Interviewer: The target is a bacterial tRNA (guanine-N(1)-)-methyltransferase C-terminal domain-containing protein: MQSDAVPLALDVALVHYPVVNKTGETIGAALTNLDLHDIARACRTFGVGRFYVVTPHHDQQGMIREILAHWRTGHGARANPDRSAALALVRICPDLDSLYAAVTAERGQRPTILATSARAGGKSWTFDRSKSAIAAGGPMLLLFGTAWGLAPEVLAGVDGVLPPIVGPDISYNHISVRSAVAIVLDRLLGIRS

The starting antibody Fv, numbered sequentially along each chain, is: VH: QVQLVESGGGVVQPGGSLRLSCAASGFTFSDSDMHWVRQVPGKGLEWVAIIGDDNTDTYYADSVQGRFTISRDNSKKTLFLRMNSLRAEDTAVYYCAKASYVYQYFDYWGQGTLVTVSS VL: DIQMTQSPSTLSASVGDRVTITCRASQGVSSFLAWYQQKPGKAPKLLIYKASTLQSGVPSRFSGSGSGTEFTLTITSLQPEDFATYYCQQLLVGFTFGQGTKVEIK

Backbone model:
């Protein structure tokens, strides 16, 4: 493996607010500890630079910081080094403006921001275009929304929207956010044999 | 005044199927993660499954993965557990539980419904 | 996976006694621990979350302490309604319960 290789210029964000419920109302979604662990492991597997969690709730931020602190140092790090390595990617932001500022500071320039949505508008990006942009080395940030997805005002601000993930049974298109992250990362970064 | 009421329990043969329901009231159901927890009579609690705000963010205990499906209908404020390929060790009282928003502890529980798997 | 072990498994006590129940995690769980009370024939009820924070409506005779791997639930003056089974639960990775501690009338 590349020792201390420059991380991919690709970051992932899980956005808990603003997202929408089934009726289109703007809400904040809860974070489960299992999502945090599973998405972090997918990000680590595919060489993602950072995994950002966006939540405005101070108590949720505190909860995540306690989880990260446990695995970053001491007993947690020794007991499960693979979990520690995955969780080392995680950063917390209170809102999208803070997220974008943090990614820009880390990467040295504003990233290309892509989102997933079942309601892709006129900002469609193919997976092939997105792979080409990553290969060109410009920084990229992928946004994933919890609940029924990112709020419309978030989608209005992104540079592009990836196609929905569609299987052979087109009548069933309800993929969990952790699965969506893994599938999108595989489509963009996965090694095919 | 949060209420969770399970129904749908009963006696079923091994290999059979059953669908449990949990009717919720007194809170914003669509904002809460929901769980199923089971308890073999005279034994301890075993977590079974979680579902997030919609039908797509689900996790299962290893003992039920691939056999049970947790789902929800937010418009009817109802949580479901569809149980297939039932085994004797699935005999238990099944509780639904609501997670608190911030800390995810199970702050409210239903009264449970008994599932008995026997020939 | 994080395993939770409670002790004692069964405890006999009289009304007015001070009761202490312990819960040990196989790995540190920080303060991500809850305590539940279950009376015979009833559903569990949340007593304590975040290791030491009392849930609303729970009597002040209940208290929780500890962090990391060792946690304690204390009832300072046992009442008739406190005869029940008590469970700890870790929420750092998943949602694992201890096996329970039954508090019985002496």
């Amino acid at each position: 493996m590349q020792s201390d290789a420059v991380p991919l210029a690709l970051d992932v964000a899980l956005v808990h607010y603003p997202v929408v419920n089934k009726t289109g109302e703007t809400i904040g979604a809860a974070l489960t500890n299992l999502d945090l662990h599973d998405i972090a492991r997918a990000c680590r597997t595919f060489g993602v630079g950072r995994f950002y969690v966006v939540t405005p709730h101070h108590d949720q931020q505190g909860m995540i910081r306690e989880i990260l602190a446990h695995w970053r140092t001491g007993h947690g790090a020794r007991a499960n080094p693979d979990r520690s390595a995955a969780l080392a990617l995680v950063r917390i932001c209170p809102d999208l403006d803070s997220l974008y500022a943090a990614v820009t500071a880390e990467r040295g320039q504003r990233p290309t921001i892509l989102a997933t949505s079942a309601r892709a508008g006129g900002k469609s990006w193919t997976f092939d275009r997105s792979k080409s942009a990553i290969a060109a080395g410009g920084p990229m940030l992928l946004l994933f929304g919890t609940a029924w997805g990112l709020a419309p005002e978030v989608l209005a601000g992104v540079d592009g929207v990836l196609p929905p993930i569609v299987g052979p049974d087109i009548s069933y298109n309800h993929i969990s956010v952790r699965s969506a992250v893994a599938i999108v990362l595989d489509r963009l970064l996965g090694i095919r044999s | 005044q949060v209420q969770l009421v399970e129904s749908g329990g009963g006696v079923v043969q091994p290999g059979g199927s059953l669908r449990l329901s949990c009717a919720a009231s007194g809170f914003t159901f669509s904002d809460s993660d929901m769980h199923w927890v089971r308890q073999v009579p005279g034994k301890g609690l075993e977590w079974v499954a979680i579902i997030g705000d919609d039908n797509t963010d689900t996790y299962y205990a290893d003992s039920v993965q691939g056999r049970f499906t947790i789902s929800r209908d937010n418009s009817k404020k109802t949580l479901f557990l569809r149980m297939n390929s039932l085994r004797a060790e699935d005999t238990a009282v099944y509780y639904c539980a609501k997670a608190s928003y911030v800390y995810q502890y199970f702050d409210y529980w239903g009264q449970g419904t008994l599932v008995t798997v026997s020939s | 996976d994080i395993q939770m072990t409670q002790s004692p498994s069964t405890l006999s006590a009289s009304v007015g006694d001070r009761v202490t129940i312990t819960c040990r995690a196989s790995q540190g769980v920080s303060s991500f621990l809850a305590w539940y009370q279950q009376k015979p024939g009833k559903a569990p009820k949340l007593l304590i979350y975040k290791a030491s924070t009392l849930q609303s409506g729970v009597p002040s005779r209940f208290s929780g302490s500890g962090s990391g791997t060792e946690f304690t639930l204390t009832i300072t003056s046992l009442q008739p309604e406190d005869f029940a089974t008590y469970y700890c639960q870790q929420l750092l990775v998943g949602f694992t319960f201890g096996q329970g501690t039954k508090v019985e009338i002496k």

Every structure and outcome here is computed rather than measured.

What happens with VH Asp54 to Glu and VL Leu92 to Trp?

Designer: The design ranks far lower. Originally, VH Asp54 rests against target Trp148, and VL Leu92 against target Ile67, His70 and Trp71. The variant cannot be placed reliably, so crowding by the bulky indole is only a guess.

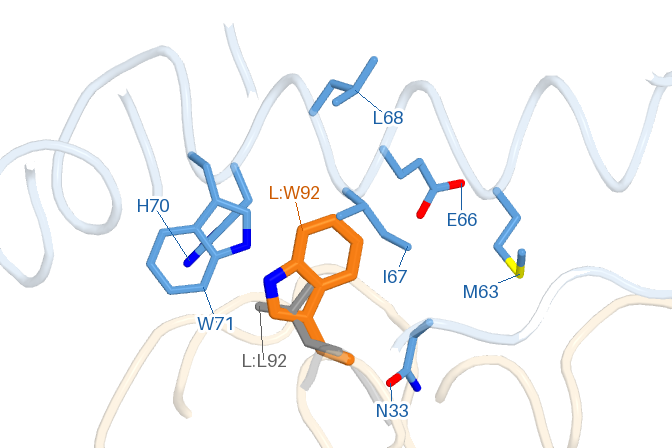
VL Leu92 to Trp, overlaid on the earlier pose near target Ile67, His70 and Trp71, with the old side chain gray, the new orange and the target blue. The close-ups each come from a single predicted structure, whose polar contacts are dashed; the text follows the consensus of the predictions, so the two can differ.

Interviewer: And VH Asp33 to Asn with VH Gln104 to Glu?

Designer: The predicted effect is strongly positive, and this becomes the current lead. Both old residues only graze the target. Now Asn33 in CDR-H1 hydrogen-bonds to the backbone of target Leu31, while Glu104 in CDR-H3 bonds to target Thr32 and Asn33, including the latter's backbone. Satisfying this loop's polar groups probably helps, though neither edit can take sole credit.

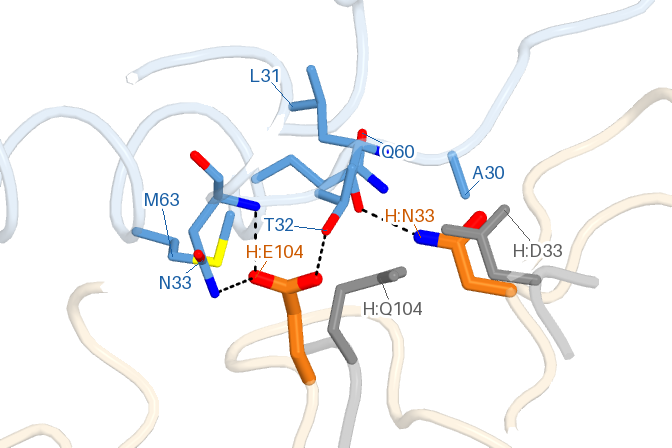
VH Gln104 to Glu and Asp33 to Asn, beside target Leu31, Thr32 and Asn33.

Interviewer: What about VL Leu92 to Val and Gly94 to Val?

Designer: That is a much poorer predicted binder, with no dependable pose. In the current lead, these CDR-L3 backbones hydrogen-bond to target His37 and Asn33, respectively. Valine, which branches near the backbone, may distort the loop, particularly where it replaces flexible glycine.

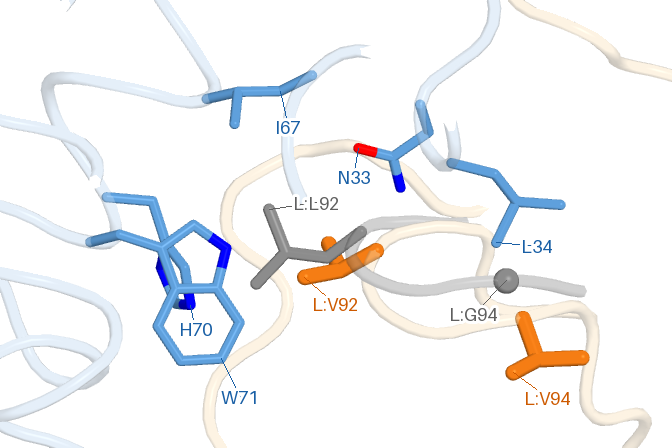
VL Leu92 to Val and Gly94 to Val, near target Asn33, Leu34 and His70.

Interviewer: How do VH Tyr101 to Leu and VL Phe95 to Glu fare?

Designer: They are expected to hurt badly. Beforehand, VH Tyr101 lies against target His57, and VL Phe95 against target Leu34. The new arrangement is uncertain, but burying a carboxylate beside leucine would plausibly be costly.

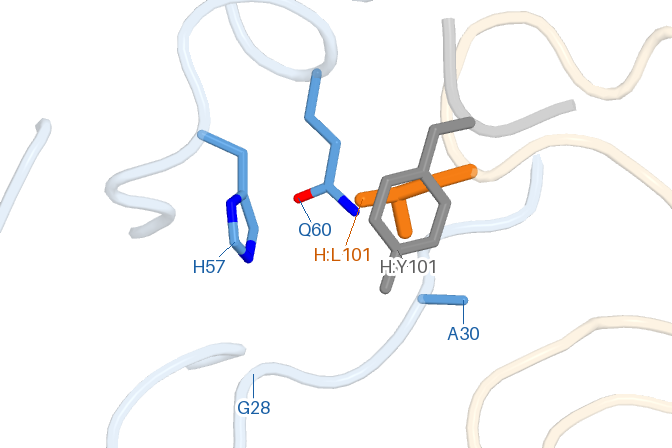
VH Tyr101 to Leu, with target Ala30, His57 and Gln60.

Interviewer: VH Asp31 to His with VL Leu92 to Asn?

Designer: This ranks far below the current lead, and no trustworthy pose emerges. VH Asp31 only skims target Gly28 and Ala30, so I suspect the polar amide at VL 92, where leucine meets target Ile67 and Trp71. The pairing leaves that unproven.

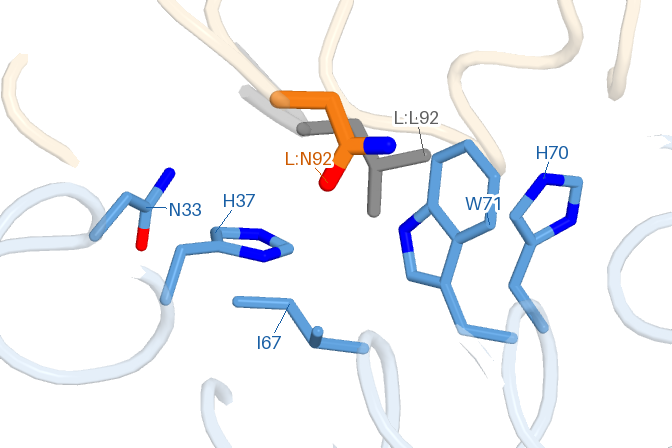
VL Leu92 to Asn, among target His37, Ile67, His70 and Trp71.

Interviewer: What comes of VH Val102 to Asn and Glu104 to Asp?

Designer: The predicted effect is negative. VH Asn102 keeps valine's contact with target Asp59 and adds a hydrogen bond, but VH Asp104 loses the bonds to target Thr32 and Asn33. With the charge unchanged, the shorter side chain apparently lacks the reach.

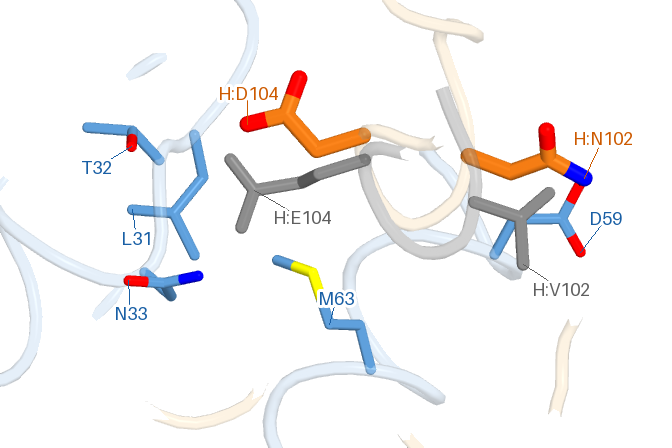
VH Glu104 to Asp and Val102 to Asn, near target Thr32, Asn33 and Asp59.

Interviewer: And VH Tyr101 to Gln with VL Leu92 to Ile?

Designer: It is a better predicted binder, so both edits join the current lead. VH Gln101 gives up tyrosine's contact with target His57 and merely brushes target Gln60. VL Ile92 stays hydrophobic, keeping the backbone bond to target His37 and contact with His70 and Trp71, though not Ile67. Meanwhile VH Tyr59 gains contact with target Asp38, and VL Val93 with target Trp71. The interface may settle better overall; the edited residues' own contacts don't explain the gain.

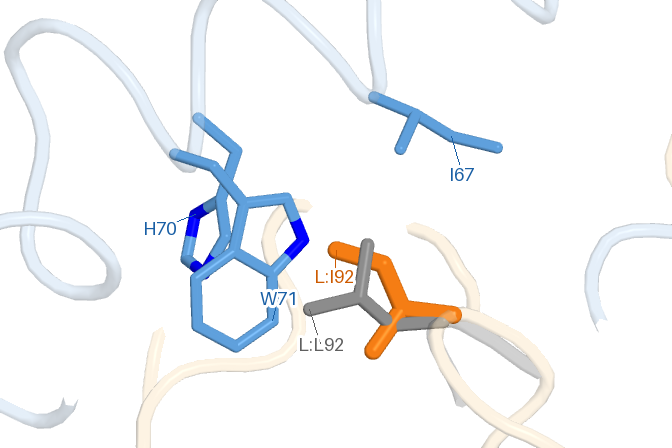
VL Leu92 to Ile, beside target Ile67, His70 and Trp71.

Interviewer: What about VH Asp53 to Leu and VL Gly94 to His?

Designer: The design ranks much lower and has no reliable placement. VH Asp53, in CDR-H2, touches target Ala29 and hydrogen-bonds to the Ala30 backbone, a bond leucine's side chain cannot make. Histidine may also crowd the spot where VL Gly94 bonds to target Asn33.

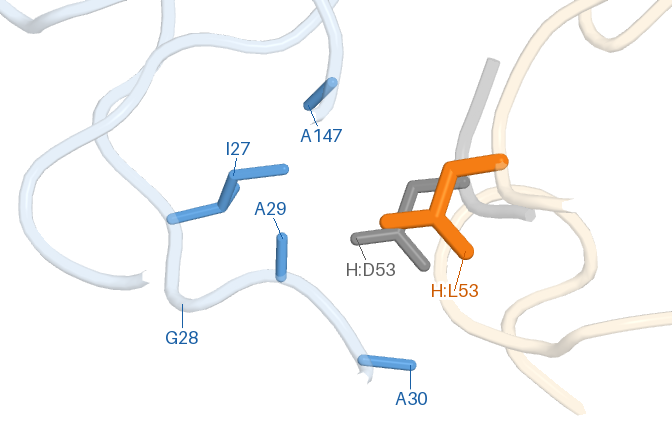
VH Asp53 to Leu, near target Gly28, Ala29 and Ala30.

Interviewer: VH Asn33 to Glu and Asp57 to Glu?

Designer: Together they are expected to hurt considerably. VH Glu33 loses the bond to the target Leu31 backbone, perhaps because it lacks asparagine's donor group. VH Glu57 reaches target Ser176 and bonds to the Val177 backbone, yet remains near the like charge of target Asp35. VL Ser31 also loses its bond to target Glu66.

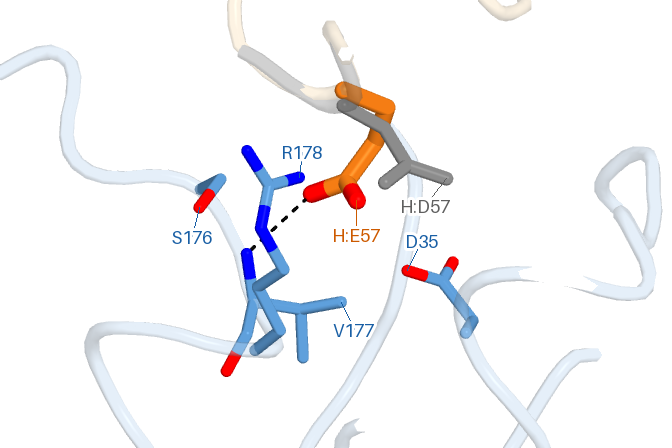
VH Asp57 to Glu, with target Asp35, Ser176, Val177 and Arg178.

Interviewer: How about VH Asp31 to Gln and Tyr59 to Phe?

Designer: That makes a poorer predicted binder. VH 31 stays peripheral. VH Phe59 still lies against target Leu34, Asp35 and Arg178, but loses contact with Asp38 and tyrosine's hydrogen bonds to Leu34 and Asp35. The missing hydroxyl is the likely cause.

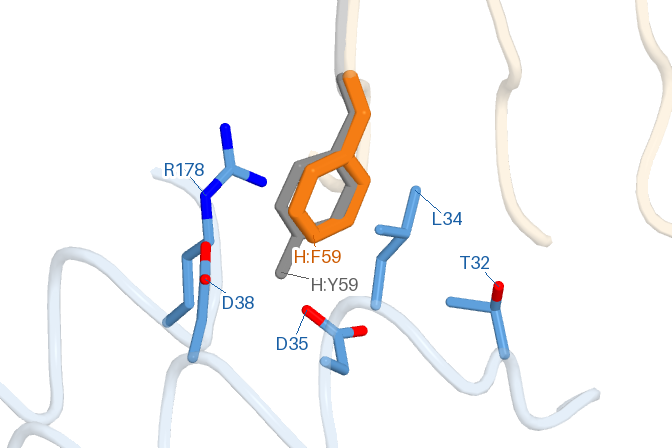
VH Tyr59 to Phe, among target Leu34, Asp35, Asp38 and Arg178.

Interviewer: What happens with VH Thr56 to Pro and VL Leu91 to Thr?

Designer: This ranks higher and becomes the current lead. VH Pro56 keeps contact with target His174 but not Ile175, VL Thr91 preserves the backbone bond to target Asn33, and VL Ser30 gains contact with target Glu66. Proline might steady CDR-H2, but the contacts offer no clear explanation.

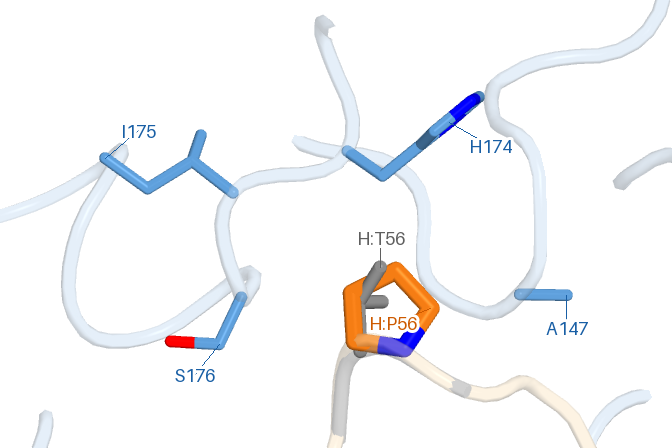
VH Thr56 to Pro, beside target His174, Ile175 and Ser176.

Interviewer: And VH Glu104 to Ile with VL Ser31 to Arg?

Designer: The predicted effect is strongly negative. VH Ile104 touches target Asn33 and Met63 but cannot replace glutamate's hydrogen bonds. In CDR-L1, Ser31 bonds to target Glu66, whereas arginine finds no lasting partner despite its complementary charge. VH Tyr103 and VL Ser30 lose their bonds to that glutamate too.

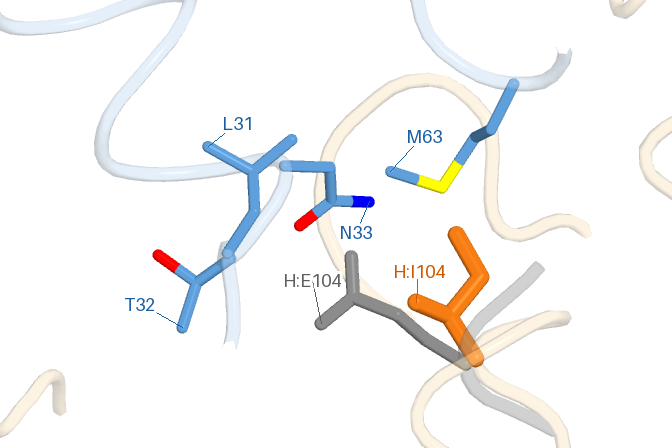
VH Glu104 to Ile, near target Thr32, Asn33 and Met63.

Interviewer: VL Ser30 to His and Ile92 to His?

Designer: A far poorer predicted binder results, with its pose unresolved. In the current lead, VL Ser30 bonds to target Glu66, VL Ile92 meets target Ile67, and both touch target His70. The imidazole rings may not fit together against that helix.

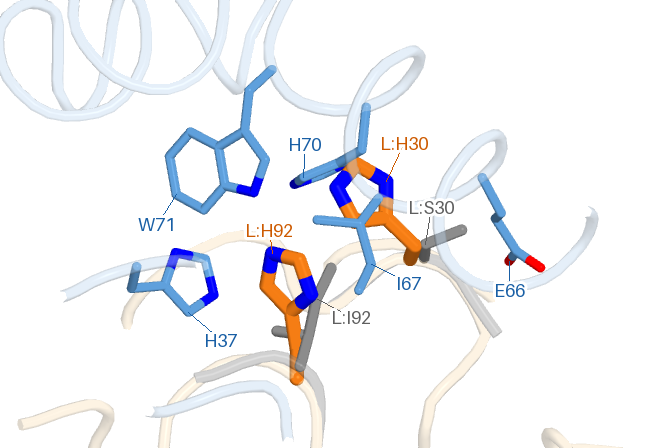
VL Ser30 to His and Ile92 to His, overlaid on the earlier pose near target Glu66, Ile67 and His70.

Interviewer: What about VL Thr91 to Arg and Gly94 to Tyr?

Designer: The pair is expected to hurt greatly. Both backbones still bond to target Asn33, and VL Tyr94 even touches target Leu34 and bonds to Asp38. However, VH Asp57 loses its salt bridge to target Arg178, and VH Asn33 and Tyr59 lose bonds to the backbones of target Leu31 and Leu34. Extra bulk in VL seems to shift VH's fit.

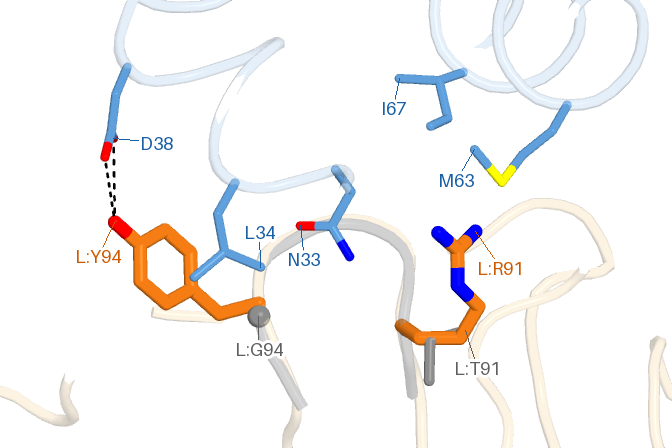
VL Gly94 to Tyr and Thr91 to Arg, with target Asn33, Leu34 and Asp38.

Interviewer: And VH Tyr59 to Ser with VL Val29 to His?

Designer: It ranks far lower. VL 29 only grazes target His70 either way. VH Ser59 loses tyrosine's hydrogen bonds and close fit around target Leu34 and Asp35, and VH Asn33 loses its bond to target Leu31. A hydroxyl here apparently needs the ring to position it.

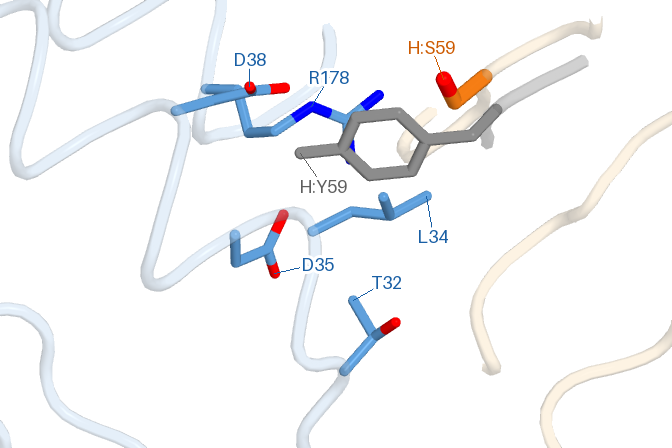
VH Tyr59 to Ser, among target Leu34, Asp35, Asp38 and Arg178.

Interviewer: Which design ranks highest overall?

Designer: The one carrying VH Asn33, Pro56, Gln101 and Glu104 with VL Thr91 and Ile92. It ranks far above the start, with a confidently predicted interface: VH: QVQLVESGGGVVQPGGSLRLSCAASGFTFSDSNMHWVRQVPGKGLEWVAIIGDDNPDTYYADSVQGRFTISRDNSKKTLFLRMNSLRAEDTAVYYCAKASQVYEYFDYWGQGTLVTVSS VL: DIQMTQSPSTLSASVGDRVTITCRASQGVSSFLAWYQQKPGKAPKLLIYKASTLQSGVPSRFSGSGSGTEFTLTITSLQPEDFATYYCQQTIVGFTFGQGTKVEIK

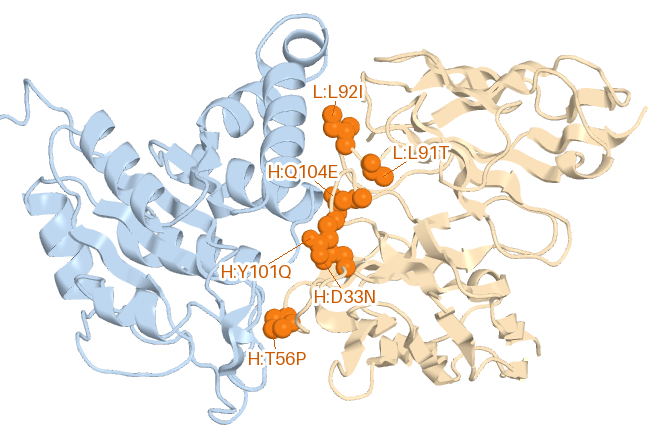
The final complex, target pale blue and binder pale orange, with side chains changed from the start as orange spheres.

Interviewer: So what does this target want from a binder?

Designer: The predictions favor well-placed hydrogen bonds along target residues 30 to 35, from VH Asp53, an amide at VH 33, glutamate's reach at VH 104, and tyrosine's ring and hydroxyl at VH 59. They favor leucine or isoleucine at VL 92 against target Ile67 and His70. The best design also retains VL Phe95 on target Leu34, VH Asp57 paired with target Arg178, and VL Ser30, VL Ser31 and VH Tyr103 bonding to target Glu66.

They disfavor replacing VL Gly94, putting polar or aromatic residues at VL 92, and trading established hydrogen bonds for bulk. Since the edits come in pairs, each single-position preference remains an inference.